# Editing a nanobody against Ligilactobacillus thioredoxin

The target is thioredoxin from Ligilactobacillus: MNSETFAHKTAQGLVLVDFYADWCGPCKLLAPVLKTLEQEFGEQIKFVKVDVQQDQDLAVANNVMSIPTMLLFVDGVAKEKLTGYKHLADMRQYLTSKLEQYS

The starting binder is a nanobody: EVQLVESGGGLVQAGGSLRLSCAASGRTSGIKRVGWFRQAPGKERTFVARIDWSDGSTYYADSVKGRFTISRDNAKNTVYLQMNSLKPEDTAIYYCAALRPLSPDQYTLYWGQGTQVTVSS

The predicted pose of the binder on its target:
């Protein structure tokens, strides 16, 4: 994903961006968690994935120093940062809270 | 901390060869993978090749398959990229990157400063 496409995908509303690599064990564990959350929240929160092996400039530009890292964008601005694997229940509670906070 | 230093770049005629080196220093134990990436002027950084540290498995972008070879020297903590049959479209800054576990839940990603490769026609 190039920087132009990334800016477009994150420009409006709530966007959860997952910075990952396919050879990263914790990232592999997070992938099904995010897939489930996308099914639950996808009409309210946009889910975007960034492969840091391919899109290093995006990771650098967003100060992503470890993976997995999730950034929550609100109308084009990164407001929140979560580092490391997170369990489904914790992420569900987190996203519910952020919908309340930023809606 | 891990430091990565690329070397071996330069100016070469089309059809020529170069060998890039990526020397790792610092807390290098536990590095899982090392990869080469390149960035042409005005373009995004793209994958070139990577090697899995544990079993030596290698992976290549289609554009370099058969021309480039990634290899490692564990004793020197160095990864090499042998680039043969170079083309003008291979002109780029070449970066190495390494992944090292930080915790069970996350990995640290390290980048080098890059080395310029210029292939003239």
């Amino acid at each position: 994903m190039n920087s132009e496409t990334f800016a477009h995908k994150t420009a409006q509303g709530l966007v959860l961006v997952d910075f990952y690599a396919d050879w990263c064990g914790p990232c592999k564990l997070l992938a099904p968690v995010l897939k489930t959350l996308e099914q639950e929240f996808g009409e309210q929160i946009k889910f975007v994935k960034v492969d840091v092996q391919q899109d290093q400039d995006l990771a650098v530009a967003n100060n992503v120093m470890s993976i997995p890292t999730m950034l929550l964008f609100v109308d084009g601005v990164a407001k929140e940062k979560l580092t490391g694997y997170k369990h489904l229940a914790d992420m569900r509670q987190y996203l519910t809270s952020k919908l309340e906070q930023y809606s | 901390e891990v430091q990565l230093v690329e070397s071996g770049g330069g100016l070469v005629q089309a059809g020529g060869s170069l060998r890039l080196s990526c020397a790792a220093s610092g807390r290098t134990s536990g590095i899982k993978r090392v990869g080469w990436f390149r960035q042409a002027p005005g373009k995004e950084r793209t994958f070139v090749a990577r090697i899995d540290w544990s079993d030596g498995s290698t992976y290549y972008a289609d554009s370099v398959k058969g021309r480039f070879t990634i290899s490692r020297d564990n004793a020197k903590n160095t990864v090499y990229l042998q680039m043969n049959s170079l083309k003008p479209e291979d002109t780029a800054i070449y970066y190495c990157a390494a992944l090292r576990p930080l915790s069970p839940d996350q990995y640290t990603l390290y980048w080098g400063q890059g080395t310029q490769v210029t292939v003239s026609s």

The site spans the target's active-site segment around Trp23 and Pro26, the stretch from Val52 to Gln56, and the loops holding Ile67 and Tyr85. The binder meets it mainly with CDR3 and framework residues. Numbering runs sequentially along each chain, without an antibody scheme.

All structures and outcomes here are computed, not measured. Each trial edits the baseline, the best design so far.

## Tyr107→Ile and Leu109→Ser

In the binder's CDR3, Tyr107 rests on target Pro26 and pairs its backbone with Ile67, while Leu109 touches Val52. What happens with isoleucine and serine there?

Computed binding goes down. The variant has no reliable placement, so its contacts are unknown and neither edit can be singled out.

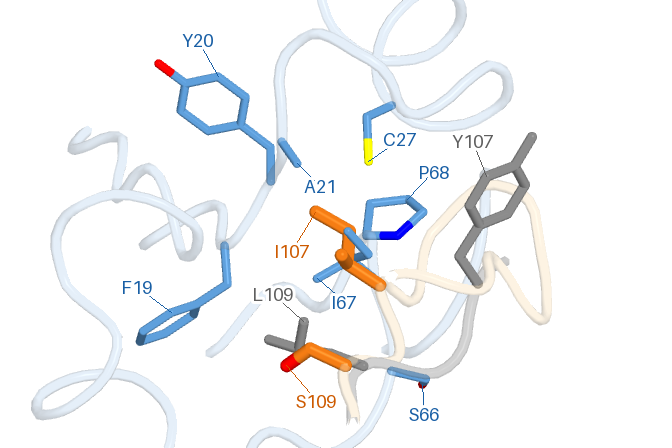
Tyr107→Ile and Leu109→Ser on the earlier pose, near Ser66, Ile67 and Pro68, with old side chains gray, new ones orange and target residues blue. In every panel, a dashed line is a polar contact in that particular model; the text goes by what most predictions agree on, which may be fewer bonds.

## Asp105→Pro and Leu109→Gly

CDR3's Asp105 lies against target Gly84 and Tyr85, sharing a backbone hydrogen bond with the latter. How does proline there fare, with glycine replacing Leu109 at target Val52?

The pair is disfavored by the calculation, and the pose is uncertain. Proline lacks a backbone NH and glycine a side chain; either loss could matter.

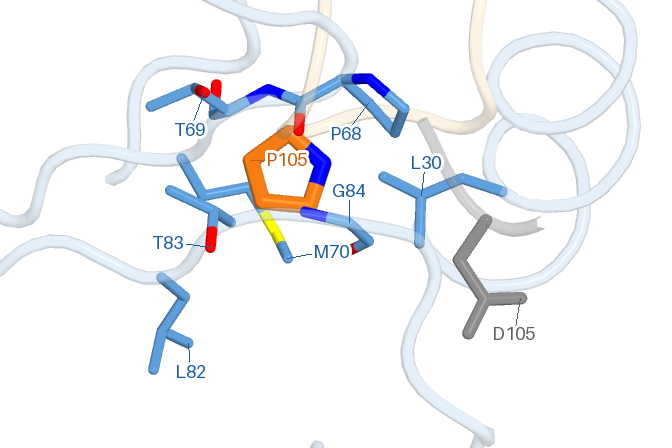
Asp105→Pro on the earlier pose, near target Leu82, Thr83 and Gly84.

## Thr108→Gln

Thr108 in CDR3 only grazes target Met65 and Ser66. What does a longer polar side chain do?

Computed binding is about unchanged, and threonine stays. Gln108 hydrogen-bonds to the Met65 backbone and binder Arg45 and Gln106 gain contacts, but Asp105 leaves target Gly84. An exposed hydrogen bond may do little more than replace one with water.

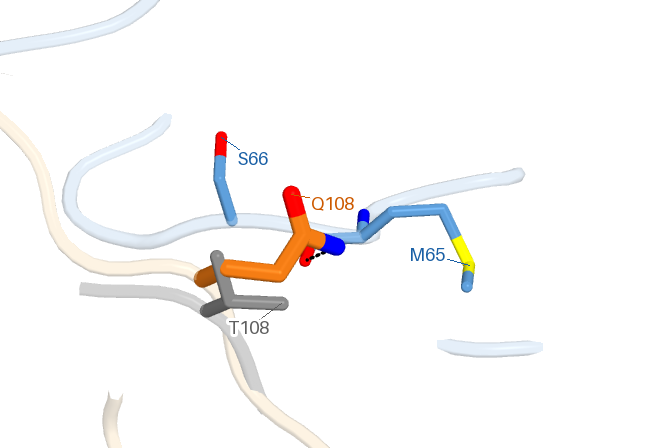
Thr108→Gln beside target Met65 and Ser66.

## Leu109→Asn

Binder Leu109 sits against target Val52. What if it alone changes, to similarly sized asparagine?

This is expected to hurt, and no dependable pose emerges. A polar amide is probably a poor partner for valine's hydrocarbon side chain.

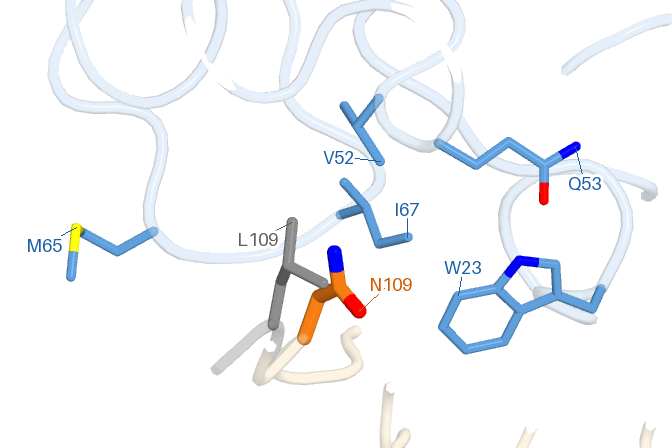
Leu109→Asn near target Val52, Met65 and Ile67.

## Val34→Leu and Pro104→Gly

Val34 in CDR1 brushes target Trp23, and Pro104 in CDR3 brushes Pro26. What follows from enlarging the first and making the second flexible?

The edits are predicted to destabilize the complex, leaving its arrangement unclear. Such faint contacts do not explain the result; the binder's own shape may be involved.

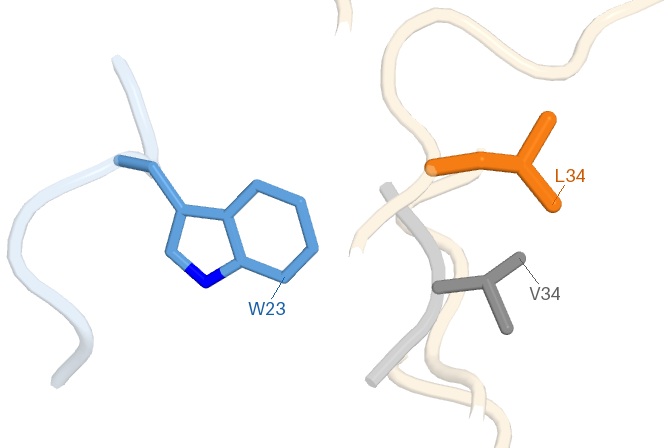
Val34→Leu near target Trp23.

## Asp105→Ile and Tyr107→Lys

Binder Asp105 and Tyr107 pair their backbones with target Tyr85 and Ile67, and Tyr107 covers Pro26. How do a branched hydrocarbon and a positive charge compare?

Computed binding falls, with no trustworthy pose. Both residues could in principle keep those backbone bonds, so the side chains may be at fault, though which one is unknown.

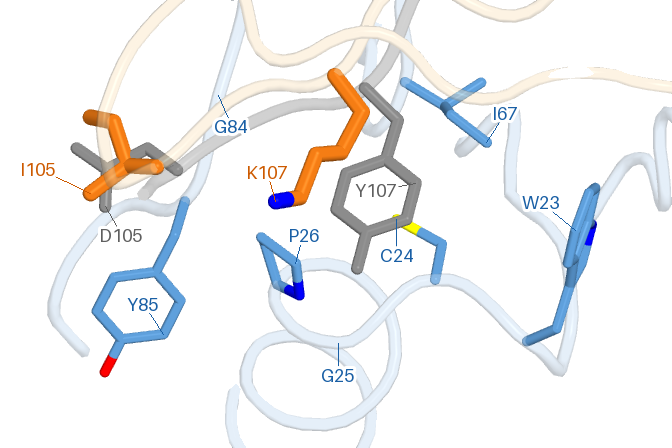
Tyr107→Lys and Asp105→Ile near target Gly25, Pro26, Ile67 and Tyr85.

## Arg33→Tyr, Tyr107→Glu and Leu109→Pro

Arg33 in CDR1 leans on target Trp23, Tyr107 on Pro26, and Leu109 on Val52. What comes of replacing all three?

The calculation strongly favors the combination, which becomes the baseline. Tyr33 and Pro109 keep their predecessors' partners. Glu107 retains Pro26 and the Ile67 backbone bond, adding contact with Cys24 and a hydrogen bond to the Gly25 backbone. Binder Arg45, Leu99 and Gln106 also gain contacts.

Gly25 begins a helix, where free backbone NH groups welcome a carboxylate, and proline may stiffen CDR3 while staying nonpolar. Both are plausible reasons, but no edit is isolated.

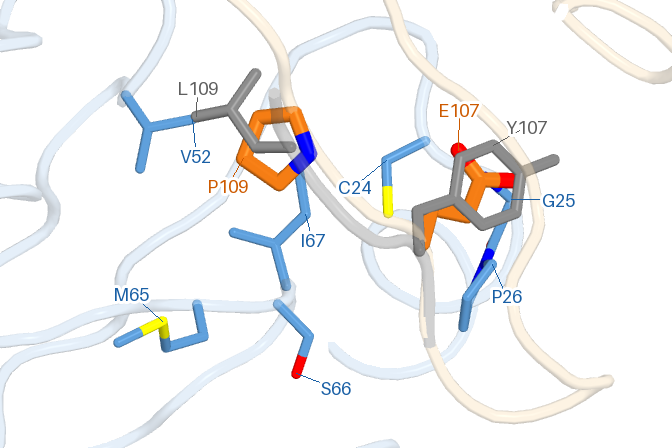
Tyr107→Glu and Leu109→Pro with target Cys24, Gly25, Pro26, Val52 and Ile67.

## Ala97→Ile

At the base of CDR3, Ala97 hardly reaches target Gln53. What does added bulk do?

It is expected to help, and isoleucine joins the baseline. Ile97 settles against Gln53, probably filling space that alanine leaves open.

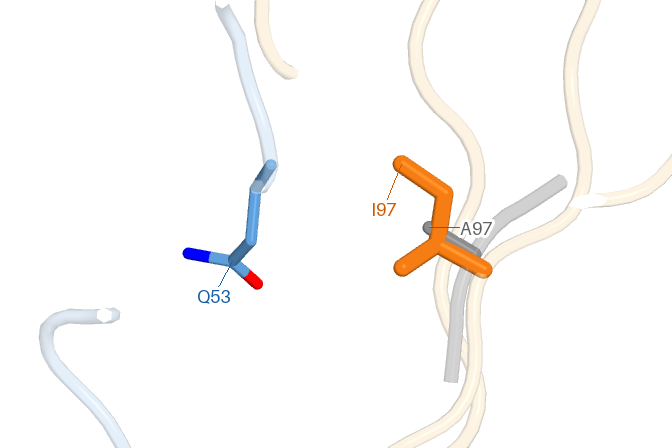
Ala97→Ile beside target Gln53.

## Thr108→Ala

Binder Thr108 still skims target Met65 and Ser66. Does shortening it matter?

The calculation is indifferent, and the baseline stands. Ala108 touches the same residues just as lightly, while binder Asp105 loses Gly84. With the glutamine result, this suggests that side chain 108 contributes little.

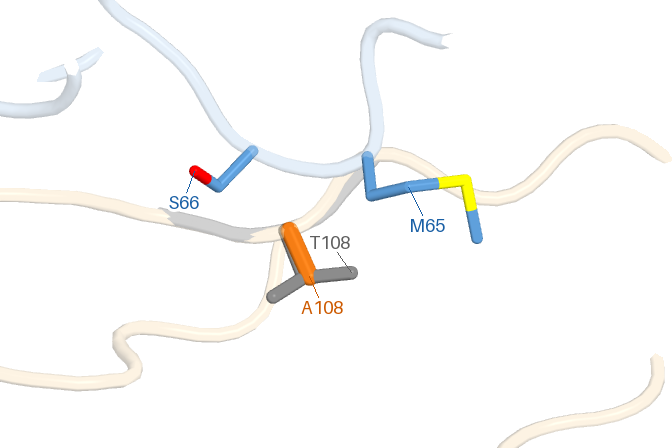
Thr108→Ala beside target Met65 and Ser66.

## Tyr33→Trp, Asp105→Pro and Glu107→Asp

Binder Tyr33 meets target Trp23, Asp105 pairs with Tyr85, and Glu107 bonds to Gly25 and Ile67. How do a larger ring, a proline and a shorter acid fare together?

Computed binding drops sharply, and the pose becomes unreliable. Aspartate may fall short of Gly25, or proline may disturb the Tyr85 pairing, but the effects cannot be separated.

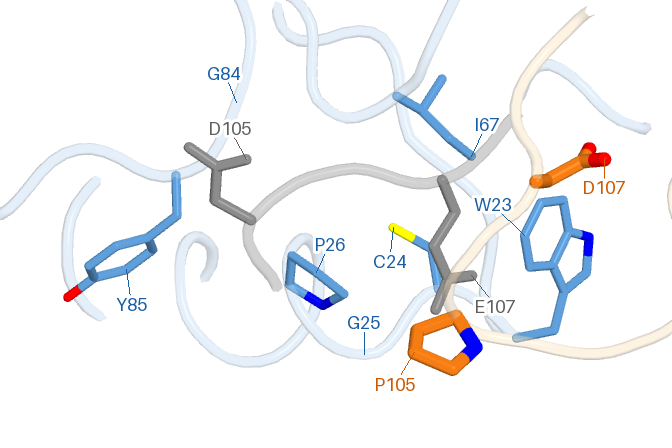
Glu107→Asp and Asp105→Pro near target Gly25, Ile67 and Tyr85.

## Arg50→Ile, Leu99→Tyr and Glu107→Asp

Arg50 in CDR2 and Leu99 in CDR3 both contact target Trp23, and Leu99 also meets Cys24. What if both change while Glu107, the partner of Gly25, is shortened?

The set is strongly disfavored, with no clear placement. Asp107 again appears in a large predicted loss, though never alone, and tyrosine could also crowd Trp23.

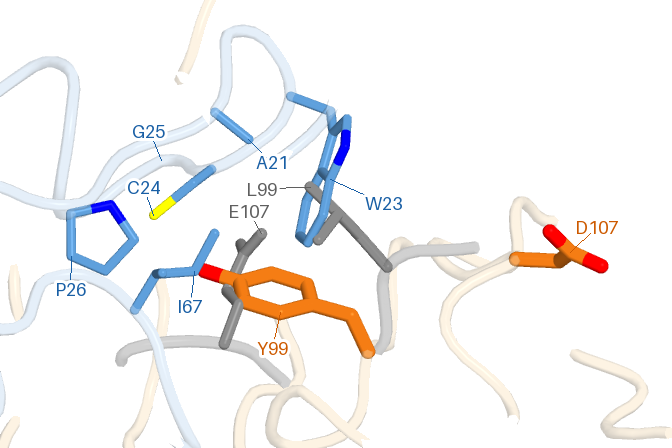
Leu99→Tyr and Glu107→Asp near target Trp23, Cys24 and Gly25.

## Pro104→Tyr and Asp105→Tyr

Binder Pro104 lightly touches target Pro26, and Asp105 lies along Gly84 and Tyr85. What is the effect of neighboring tyrosines?

They are predicted to destabilize the complex greatly. No pose is convincing enough to show why, although the rings may be too bulky or CDR3 may depend on its proline.

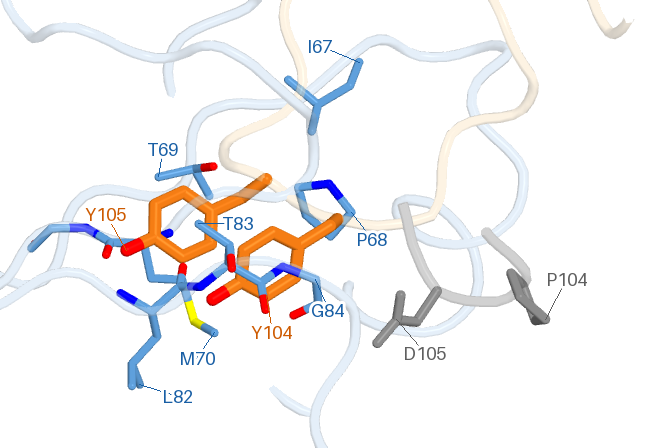
Asp105→Tyr and Pro104→Tyr on the earlier pose, near target Ile67, Pro68 and Gly84.

## Lys32→Asn and Tyr33→Lys

In CDR1, Lys32 grazes target Trp23 and Gly25, while Tyr33 rests on Trp23. What happens when the lysine effectively moves one place along?

Computed binding goes up, and both edits enter the baseline. Asn32 has no lasting target contact, whereas Lys33 lies against Trp23 and hydrogen-bonds to its backbone. Lysine's hydrocarbon stem and amine tip suit that double role, though Asn32 may share the credit.

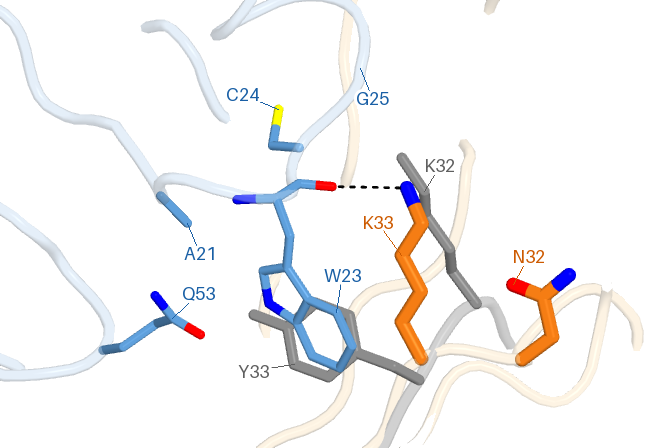
Tyr33→Lys and Lys32→Asn near target Trp23, Cys24 and Gly25.

## Ile97→Gly

Binder Ile97 presses against target Gln53. What does removing its side chain do?

The edit is expected to hurt. Gly97 keeps no consistent contact with the target. Together with the alanine comparison, this suggests that the position needs enough bulk to reach Gln53.

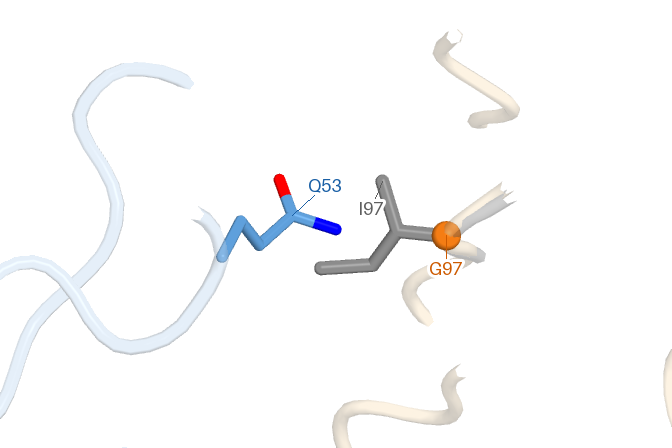
Ile97→Gly beside target Gln53.

## Arg50→Tyr

In this baseline, binder Arg50 touches target Trp23 and forms a salt bridge with Asp22. How does a neutral ring compare?

The calculation disfavors it. Tyr50 keeps Trp23 but loses the salt bridge, and framework Phe37 parts from target Gln54. The missing charge is the likeliest cause.

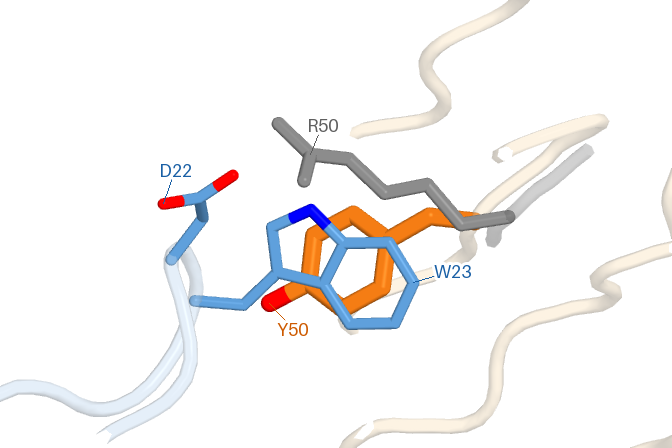
Arg50→Tyr beside target Asp22 and Trp23.

## Arg50→Val, Gln106→Leu and Pro109→Met

Binder Arg50 pairs with target Asp22, Gln106 hydrogen-bonds to Ser66, and Pro109 touches Val52. What does a more hydrophobic set bring?

Computed binding goes far down, even though nonpolar contact spreads. Leu106 reaches Ile67 and Gly84, and Met109 adds Val64, Met65 and Ile67, with a backbone bond to Met65. However, the salt bridge and Ser66 hydrogen bond vanish, as do the bonds from binder Lys33 and Trp111 to the target backbone. The extra packing apparently cannot repay these polar losses.

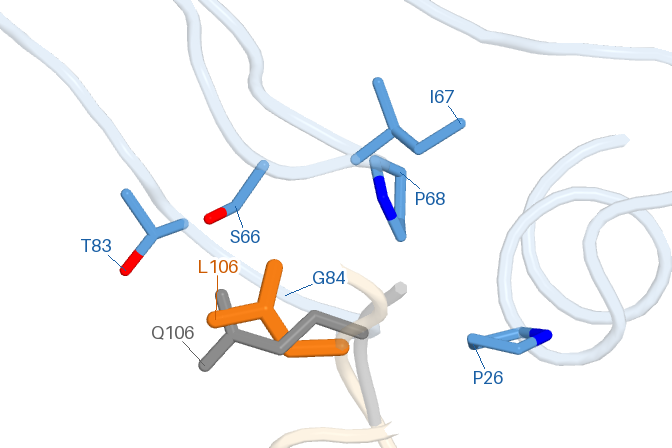
Gln106→Leu near target Ser66, Ile67 and Gly84.

## Gly35→Tyr, Ile97→Thr and Leu99→Gln

Gly35 in CDR1 is just within reach of target Trp23, Ile97 meets Gln53, and Leu99 meets Trp23 and Cys24. What follows from adding a ring and making the other two polar?

The edits are predicted to be strongly destabilizing. The binder takes a different pose, with Tyr35 brushing Gln56 and neither Thr97 nor Gln99 holding a contact. Crowding and lost nonpolar packing could both contribute.

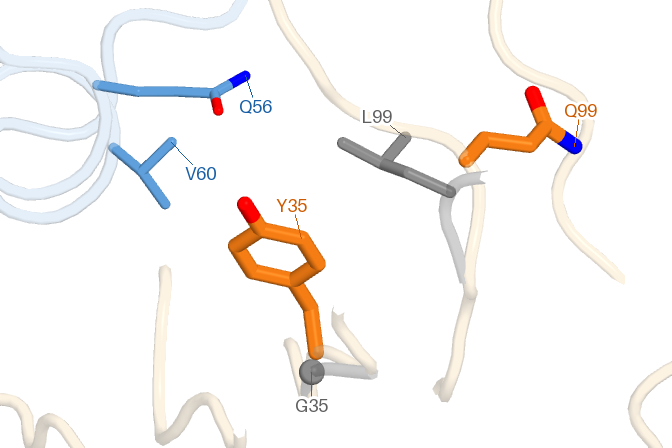
Leu99→Gln and Gly35→Tyr near target Gln56 and Val60, with the old binder laid onto the new pose.

## Asp105→Met

Binder Asp105 lies on target Tyr85, and their backbones are hydrogen-bonded. What if an uncharged, flexible side chain takes over?

Computed binding holds about level, and aspartate stays. Met105 keeps both interactions, suggesting that the backbone matters more here than the charge. The proline, isoleucine and tyrosine tried earlier all came with other edits, so their own effects remain unknown.

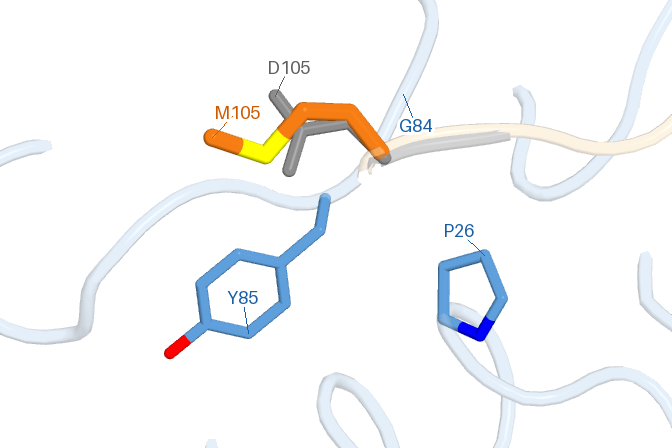
Asp105→Met near target Pro26, Gly84 and Tyr85.

## Arg50→Lys

Binder Arg50 bridges to target Asp22 and touches Trp23. How does another positive residue fare?

The change is predicted to be roughly neutral, and arginine is kept. Lys50 preserves both contacts. Set beside the tyrosine result, this points to positive charge as the useful feature.

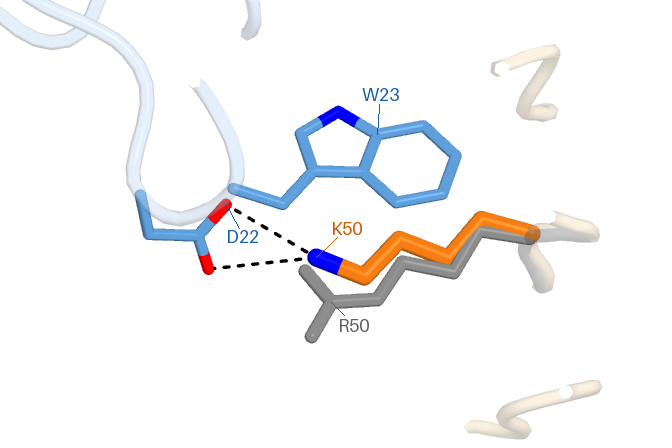
Arg50→Lys beside target Asp22 and Trp23.

## The final design

The best design carries Lys32→Asn, Arg33→Lys, Ala97→Ile, Tyr107→Glu and Leu109→Pro. The calculation favors it by a wide margin over the start and models its interface with confidence.

Its sequence is: EVQLVESGGGLVQAGGSLRLSCAASGRTSGINKVGWFRQAPGKERTFVARIDWSDGSTYYADSVKGRFTISRDNAKNTVYLQMNSLKPEDTAIYYCIALRPLSPDQETPYWGQGTQVTVSS

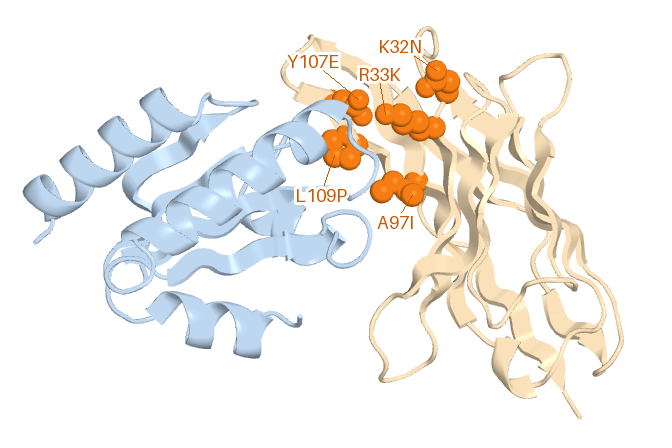
The final complex, with the target pale blue, the binder pale orange and side chains that differ from the start as orange spheres.

## What does this target want from a binder?

The predictions favor surrounding target Trp23 with binder Leu99, Lys33 and a long positive side chain at 50, where arginine or lysine also reaches Asp22. They favor nonpolar bulk at 97 against target Gln53 and a nonpolar residue at 109 against Val52. Glutamate at 107 suits the helix start at Gly25, although Glu107, Pro109 and Lys33 are each supported only in combination with other edits.

The favored pose also keeps binder positions 105 and 107 backbone-paired with target Tyr85 and Ile67, Gln106 bonded to Ser66, and framework Phe37, Arg45 and Trp111 along the stretch from Val52 to Ala59. Position 108 tolerates glutamine or alanine, and 105 tolerates methionine.

The predictions argue against losing the charge at 50, stripping the side chain at 97 or making 109 polar. With less certainty, they also discourage shortening Glu107, replacing Pro104, putting proline at 105 and trading polar bonds for broader hydrophobic contact.